Tuning a minibinder against an ArsR family regulator

The target was a DNA-binding transcriptional regulator of the ArsR family, from the Terrabacteria group. The sequence used may represent one domain of the protein.

Target sequence: MSDDPLAGPVAATLGQLNPRRFEILLACIRLGGEFTTKDLREALPGSEPSLPRDLNALEDGGLLRADPPRAIARQGRPVTYTVAPQTRTVFVQIAQLVEDAYATPPGLSGI

The site was mostly helical, with the target's Leu14, Pro19, Phe22, Leu97, Val98 and Tyr102 offering greasy surface and Glu23 and Arg30 adding charge. The binder was an 81-residue miniprotein.

Starting binder: SKKKKKYDDDDEDWWLEELEEPELDRIYNLAFLIPGLPDELFLEYARLTGSPGAAARRRFRRRVAKYIFYKTKRLVAKRLQ

Predicted starting complex, target first:
């Protein structure tokens, strides 16, 4: 339990999210590789009006990387995003913890 | 195969209240496995309630995301304690 080296990172990641940003980040993870705001709007039909602000928050929190970074004024150039590698590792663990909560205990209820 | 959908925006909330816990758990599991989460949930919602429009779909997706996010936090916190 307290041996899990990802427990702190998992808690910190979920603590900086809200339902909207959680959904957006899952879509980013599913897209994989590099993606743009257009790719996200296609992946999340009925697009979020707040998507640019949410992407900025996810970048500021270190969950996404942007090229060019937000700190650089880049008028007119397209921005591409990637999921930060440590974010993927944390979300694999989150998914594992959730799947474990739904898994049948060994030898008990799958009869 | 051409479908013209009409909907009442005020009808969207009733079916979420009708969902039984196993159905909510099924939606929850879909959130982690689905590249098309909003579409699949929307199609199921549309089947249950008729022809919801874009605003109703957005409200539905927000409710599902809220449920899934807070359930995830609860499950993770329990497993980490």
């Amino acid at each position: 339990m307290s041996d899990d080296p990802l427990a702190g990172p998992v808690a910190a990641t979920l603590g900086q999210l809200n339902p909207r940003r959680f959904e957006i980040l899952l879509a980013c993870i599913r897209l994989g590789g590099e993606f743009t705001t257009k790719d996200l709007r296609e992946a999340l039909p009925g697009s979020e009006p707040s998507l640019p602000r949410d992407l900025n928050a996810l970048e500021d929190g270190g969950l996404l990387r942007a090229d060019p970074p937000r700190a650089i004024a880049r008028q007119g150039r397209p921005v591409t995003y990637t999921v930060a590698p440590q974010t993927r590792t944390v979300f694999v663990q989150i998914a594992q913890l959730v799947e474990d909560a739904y898994a049948t205990p060994p030898g008990l209820s799958g009869i | 195969s051409k479908k013209k959908k009409k909907y009442d925006d005020d009808d969207e909330d009733w079916w979420l209240e009708e969902l039984e816990e196993p159905e909510l758990d099924r939606i929850y599991n879909l959130a982690f496995l689905i590249p098309g989460l909003p579409d699949e949930l929307f199609l199921e919602y549309a089947r249950l309630t008729g022809s919801p429009g874009a605003a109703a779909r957005r409200r539905f997706r927000r409710r599902v995301a809220k449920y899934i996010f807070y359930k995830t936090k609860r499950l993770v916190a329990k497993r980490l304690q």

The binder met the site mainly through its first and third helices. All structures and binding effects described here were computed, and none was measured in a laboratory. At each step a script made one or more swaps in the parent sequence, meaning the best design up to that point.

Step 1. L75I left predicted binding about where it had been. Leu75, in the binder's third helix, had rested against the target's Ala101 and Tyr102, whereas isoleucine, which branches closer to the backbone, met Val98. The binder shifted and lost, among other contacts, its Asp25 hydrogen bond to the target's Tyr102. Either aliphatic shape seemed acceptable here, and the parent sequence stayed.

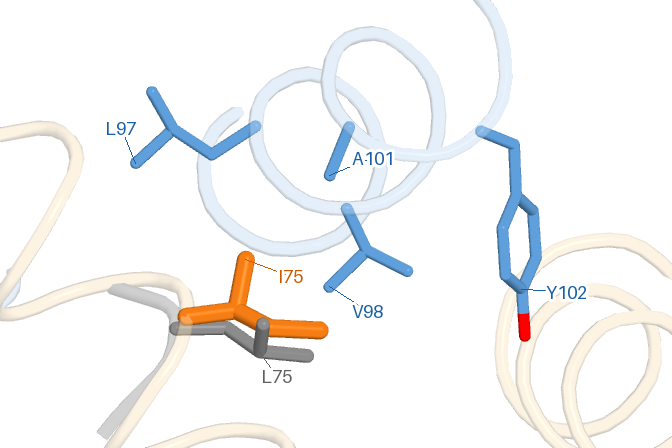
L75I beside target Leu97, Val98, Ala101 and Tyr102, with the old side chain gray, the new one orange and target residues blue, as in all the close-ups. Each close-up shows one of several predicted models, with close polar atoms joined by dashes; some don't hold up in repeat predictions, and the text doesn't count them.

Step 2. P35F, L75I and K78L together made no real difference to the modelled interaction. The binder's loop residue Pro35 had leaned on the target's Arg30, and the larger phenylalanine only grazed Leu26 and Arg30. Ile75 again found the target's Val98, while neither lysine nor leucine at binder position 78 had a lasting partner. The added hydrophobic surface apparently found little to bury itself against, and the swaps were dropped.

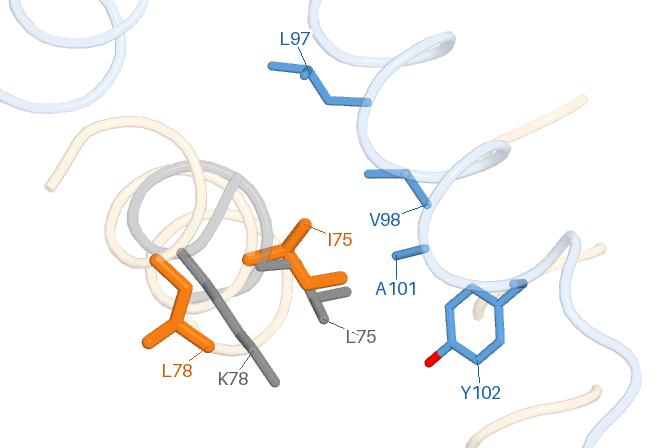
L75I and K78L, with target Leu97, Val98, Ala101 and Tyr102.

Step 3. K5S, D9E, I34N and P52Y gave a predicted gain. All lay in binder loops, and none of the new side chains held onto the target; of the old ones, only Ile34 had even brushed it, at Arg30. Elsewhere the binder's Ile68 came against the target's Phe22, while its Asn29 and Leu75 left Tyr102 and its Phe32 left Ile94. The contacts did not explain the gain or single out a swap. All four were carried forward in the new parent sequence.

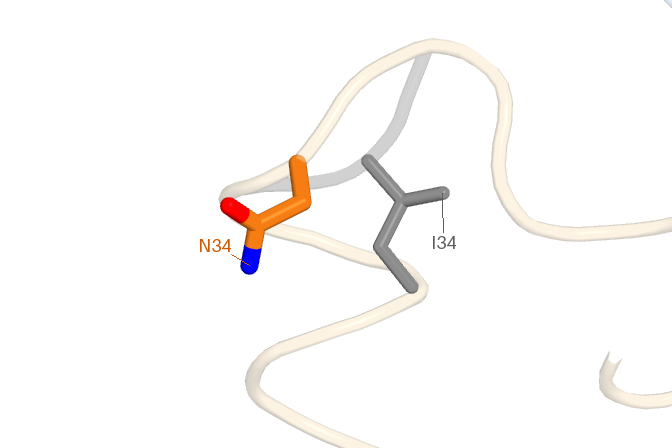
I34N, with no target residue near enough to draw.

Step 4. With R61M, computed binding went down. Arg61, in the binder's third helix, had formed a salt bridge with the target's Glu23 and a hydrogen bond to the backbone of Pro45. Methionine is long but lacks both the charge and the hydrogen-bond donors, and it merely skimmed Glu23. The binder moved, picking up a backbone hydrogen bond from its Pro35 to the target's Arg30, but this evidently did not replace the polar anchor. Arg61 was kept.

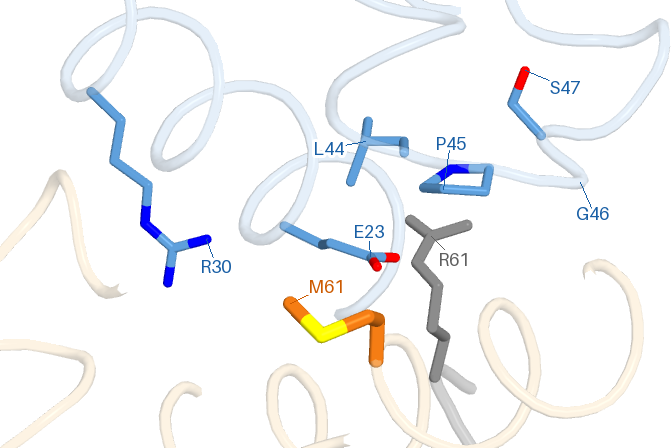
R61M among target Glu23, Arg30, Leu44, Pro45, Gly46 and Ser47.

Step 5. The variant with D25I, F32H, F69M and T72S was predicted to bind more weakly. In the binder's first helix, Ile25 touched the target's Val98 and Tyr102 but could not make aspartate's hydrogen bond to the tyrosine, and His32 met Phe91 in place of Leu26 and Ala95. In the third helix, Met69 retained phenylalanine's partners, the target's Leu17, Asn18, Pro19 and Phe22, while the smaller Ser72 lost threonine's contact with Phe22. The binder also shifted and let go of the target's Leu14. Poorer hydrophobic packing was a plausible cause, though no one swap could be blamed, and none was retained.

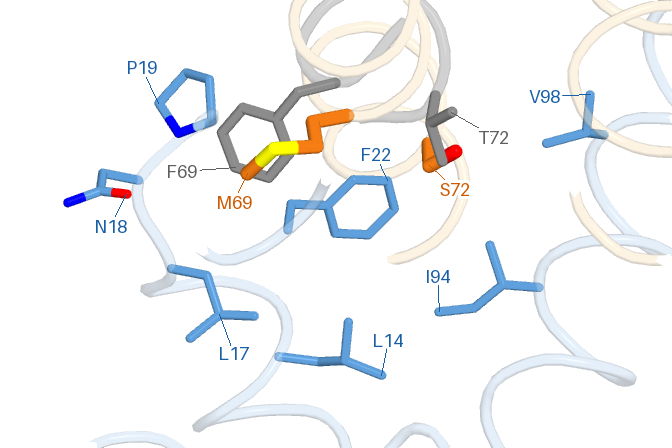
F69M and T72S, with target Leu14, Leu17, Asn18, Pro19, Phe22, Ile94 and Val98.

Step 6. D39E, A65K, V76T and R79V brought a large predicted loss. The variant could not be placed reliably on the target, so only the old contacts offered clues. The binder's Ala65 had sat against the target's Pro19 and Glu23, where lysine might have been crowded, and its Val76 against Leu14 and Leu97, poor company for a threonine hydroxyl. Binder Arg79 had stretched along the target's Leu97, Asp100 and Ala101, a long reach for valine, whereas Asp39 had hardly met Pro45. The parent sequence stood.

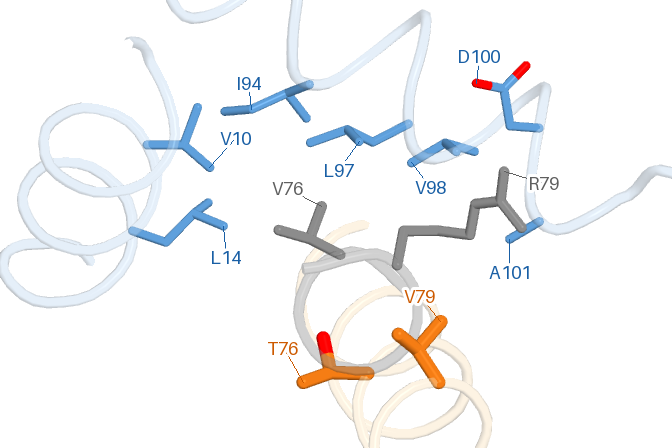
V76T and R79V laid onto the earlier design's pose, with target Val10, Leu14, Ile94, Leu97, Val98, Asp100 and Ala101.

Step 7. Y28I, K71V, T72W and R79I made the modelled interaction far weaker, leaving no trustworthy complex. The binder's Tyr28 had covered the target's Val98 and Tyr102, and its Lys71 had hydrogen-bonded to Tyr102, which a valine side chain cannot do. Tryptophan may have been too big for Thr72's place beside the target's Phe22, and the binder again lost the long side chain of Arg79. Any of these could have contributed, and the set was discarded.

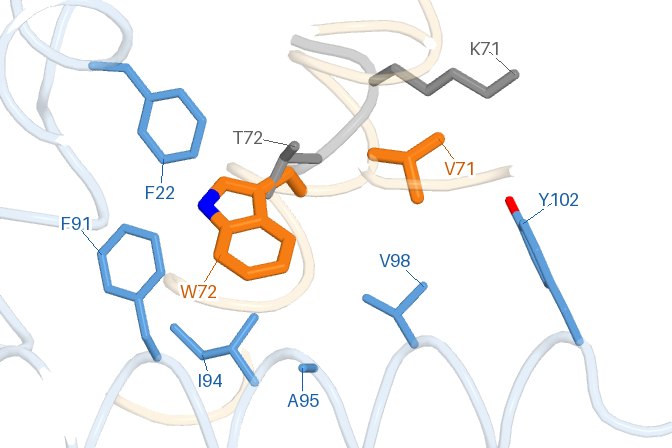
T72W and K71V, with target Phe22, Phe91, Ile94, Ala95, Val98 and Tyr102.

Step 8. L80N was computed to be unfavorable. Leu80, at the end of the binder's third helix, had spanned the target's Ala7 and Leu97, but asparagine reached only Ala7. The binder resettled, with its Val76 gaining the target's Val10 and its Thr72 losing Phe22. A polar amide was probably a poor cover for this greasy patch, and leucine stayed.

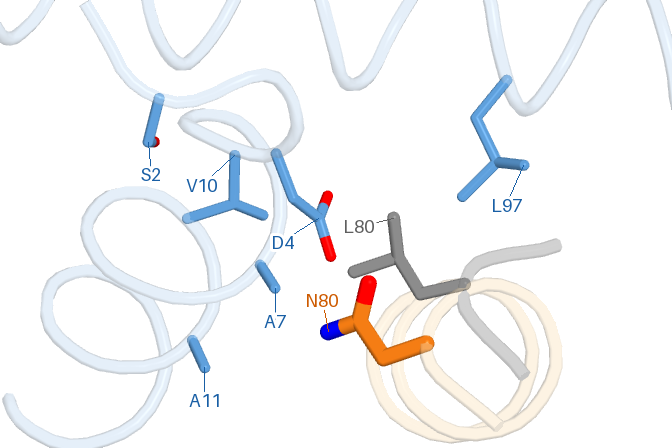
L80N near target Ser2, Asp4, Ala7, Val10, Ala11 and Leu97.

Step 9. Computed binding fell sharply with D39Y, T72M and V76W, and no dependable arrangement emerged. Asp39, in the binder's second helix, had been marginal, but its Thr72 had faced the target's Phe22 and its Val76 had fitted against Leu14 and Leu97. Enlarging two residues a helical turn apart might have propped the helix off the surface, although neither swap was tested alone. The parent sequence was unchanged.

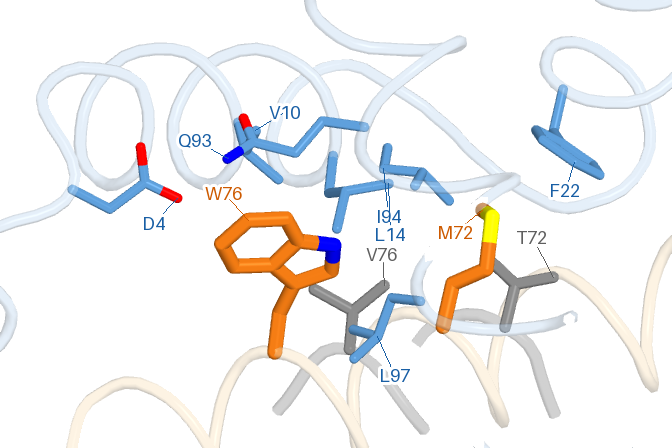
V76W and T72M, with target Asp4, Val10, Leu14, Phe22, Gln93, Ile94 and Leu97.

Step 10. F69V was predicted to bind much more weakly. The ring of the binder's Phe69 had lain across the target's Leu17, Asn18, Pro19 and Phe22, and with valine there the binder had no convincing placement. Methionine had reached those same residues in step 5, albeit in a variant with a predicted loss, which suggested that valine was too short to fill the space. Its lower helix propensity may have added to the cost. Phe69 remained.

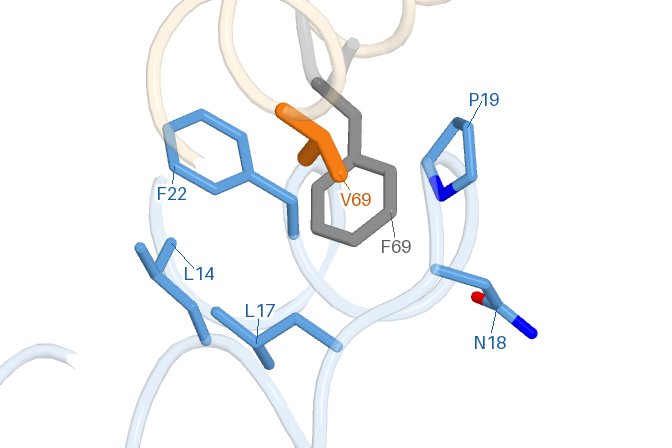
F69V against target Leu14, Leu17, Asn18, Pro19 and Phe22.

Step 11. L33N, K66V, K73D and L80T were computed to be strongly unfavorable, and the binder's position became uncertain. Its Leu33 had had no regular partner, but its Lys66 and Lys73 had touched the target's Pro19 and Leu14, presumably through their long aliphatic stems. Valine and aspartate lack that reach. Threonine also put a polar group where binder Leu80 had met the target's Ala7 and Leu97, echoing step 8. None of the swaps went forward.

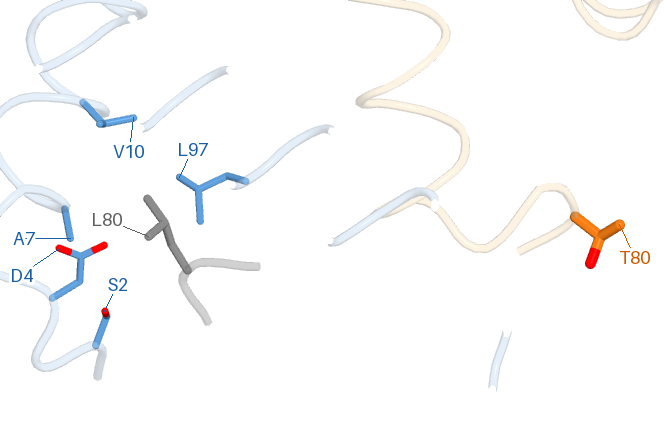
L80T laid onto the earlier design's pose, with target Ser2, Asp4, Ala7, Val10 and Leu97.

Step 12. A steep predicted loss followed A31H, R57K, I68V and Y70K, with no credible complex to inspect. The binder's Ala31 had made a backbone hydrogen bond to the target's Arg30, and its Arg57, Ile68 and Tyr70 had touched Pro45, Phe22 and Pro19, respectively. The swaps added bulk at the first of these positions and trimmed the others, including an aromatic ring well suited to lying against proline. Their separate costs could not be untangled, and the parent sequence was kept.

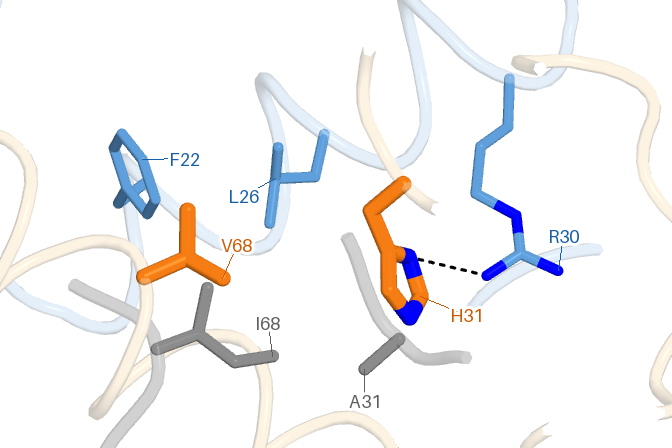
I68V and A31H, with target Phe22, Leu26 and Arg30.

Step 13. With F32I, L33N, D39M and R61V, the modelled interaction became much weaker and the binding geometry unreliable. Valine could not reproduce the bonds from binder Arg61 to the target's Glu23 and Pro45, whose removal had come with a predicted loss in step 4. The binder also gave up the Phe32 ring that had lain against the target's Leu26 and Ala95, which may have compounded the damage. Its positions 33 and 39 had contributed little direct contact. These swaps were set aside.

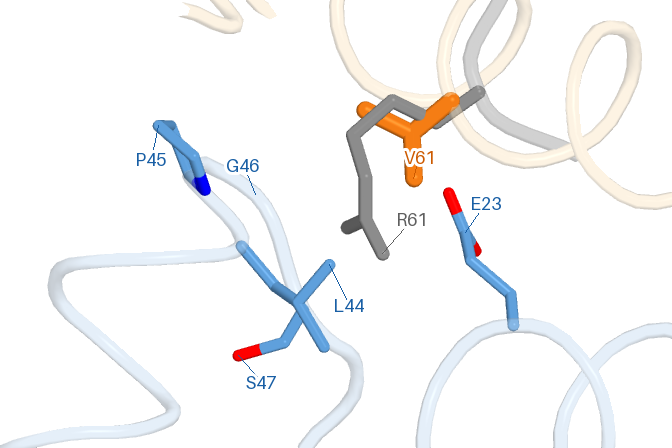
R61V laid onto the earlier design's pose, with target Glu23, Leu44, Pro45, Gly46 and Ser47.

Step 14. E21D was predicted to bind much more tightly. The swap removed one methylene from a loop residue just ahead of the binder's first helix, and neither acid made a persistent contact with the target. The binder nevertheless shifted: its Tyr28 left the target's Val98 and Tyr102, its Asn29 took up both, and its Arg26 joined in at Tyr102. Aspartate often stabilizes the start of a helix, so it may have altered how this one was presented, though the contacts could not establish that. The variant became the parent sequence.

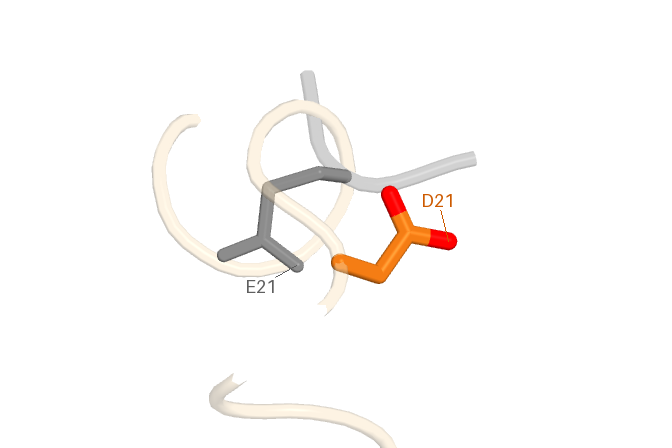
E21D, with no target residue close enough to appear.

Step 15. Computed binding went up with L19E, E20P and P38E. None of these binder positions, the first two in a loop and the last in the second helix, engaged the target before or after. However, the binder's Trp14 now lay against the target's Pro19, Arg20 and Glu23, while its Asn29 left Val98 and its Ala31 lost the backbone bond to Arg30. Proline might have stiffened the loop and helped seat the tryptophan, but no swap was isolated. All three were carried forward.

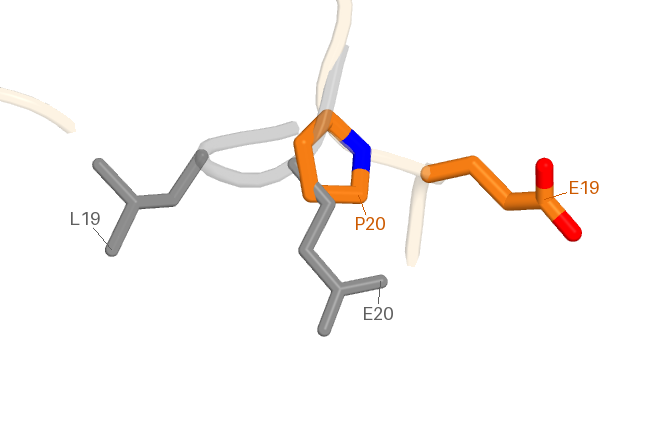
L19E and E20P, with the old binder laid onto the new pose and no target residue within drawing range.

Step 16. A65S produced a large predicted loss. Serine, like alanine, sat against the target's Glu23, and the only contact to vanish was a hydrogen bond from the binder's Arg62 to the backbone of the target's Gly46. That seemed little for so large an effect. A hydroxyl may have been costly to bury here, or serine may have loosened the third helix. Alanine was retained.

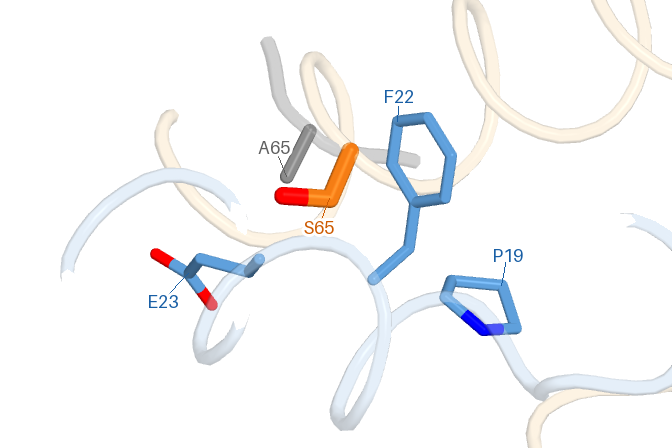
A65S next to target Pro19, Phe22 and Glu23.

Step 17. L33D, R62E and R79H sent computed binding far down, and the binder found no well-defined seat. By now its Leu33 rested on the target's Ala95, Val98 and Glu99, an unwelcoming place for an acid. Its Arg62 donated the hydrogen bond to the target's Gly46 backbone, which glutamate could not, and its Arg79 paired with Asp4 and lay along Leu97, a role ill suited to the shorter, mostly neutral histidine. Each swap was a plausible culprit, and the parent sequence stayed.

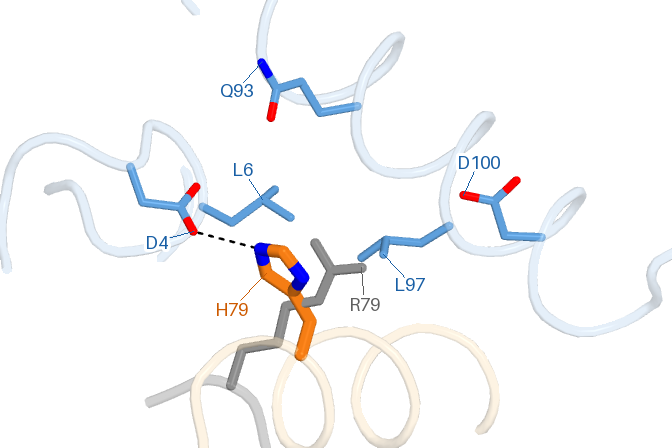
R79H, with target Asp4, Leu6, Gln93, Leu97 and Asp100.

Step 18. T72I was roughly neutral for predicted binding. The binder's Thr72 now touched the target's Leu14 and Ile94, and isoleucine kept these while adding Phe22 and Val98. The position apparently had room for a slightly larger beta-branched residue, but the extra contact brought no clear computed benefit, so threonine remained.

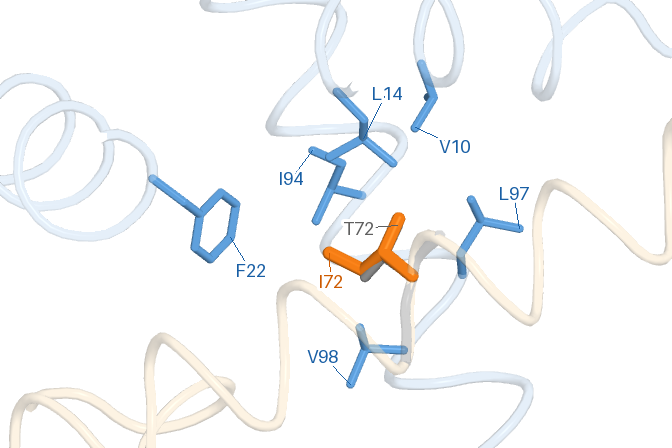
T72I among target Val10, Leu14, Phe22, Ile94, Leu97 and Val98.

Step 19. E9D, which restored the starting residue, left the modelled interaction essentially unchanged. Glu9, in the binder's N-terminal loop, had formed a salt bridge with the target's Arg53, and the shorter aspartate did not sustain it. A peripheral, probably solvent-exposed ion pair seemed to count for little. The parent sequence kept Glu9.

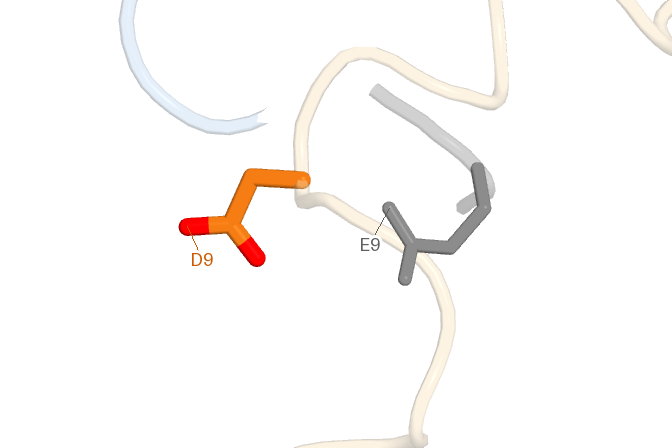
E9D, with the old binder laid onto the new pose and no target residue near enough to show.

The best design overall was the one from step 15, carrying K5S, D9E, L19E, E20P, E21D, I34N, P38E and P52Y. It was predicted to bind much more tightly than the starting binder, with a confidently modelled interface.

Final binder: SKKKSKYDEDDEDWWLEEEPDPELDRIYNLAFLNPGLEDELFLEYARLTGSYGAAARRRFRRRVAKYIFYKTKRLVAKRLQ

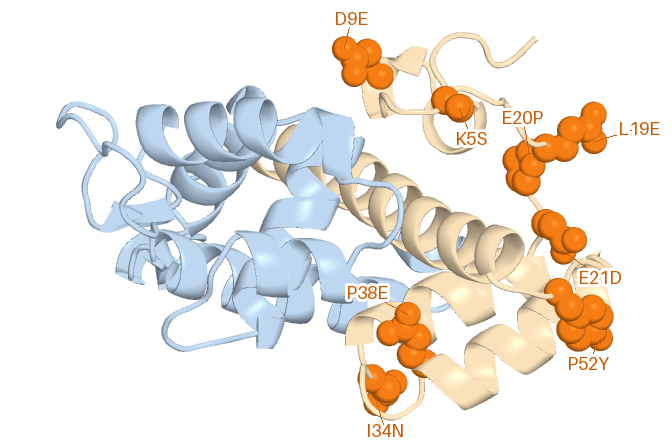
The whole final complex, with the target pale blue, the binder pale orange and the side chains that differ from the start as orange spheres.

For this target, the predictions favored a helix laid along the hydrophobic surface and anchored by charge beside it. Single swaps gave the firmest evidence: the binder did best with a large hydrophobic side chain at 69, ideally phenylalanine, against the target's Leu14, Pro19 and Phe22; arginine at 61 for Glu23 and the Pro45 backbone; alanine at 65 against Glu23; and leucine at 80 near Ala7. Binder position 72 accepted threonine or isoleucine, and 75 leucine or isoleucine. Combined swaps suggested, less certainly, keeping the binder's Val76 compact and nonpolar, its Phe32 and Leu33 against the target's Ala95 and Val98, and its Arg62 and Arg79 for the Gly46 backbone and Asp4.

The predictions argued against shrinking Phe69, removing Arg61's charge, putting polar groups at 65 or 80, and making 72 and 76 bulky together. All the predicted gains came from swaps at binder positions with little or no target contact at the time, most clearly E21D, so the favored course was to preserve the contact face and adjust the loops around it.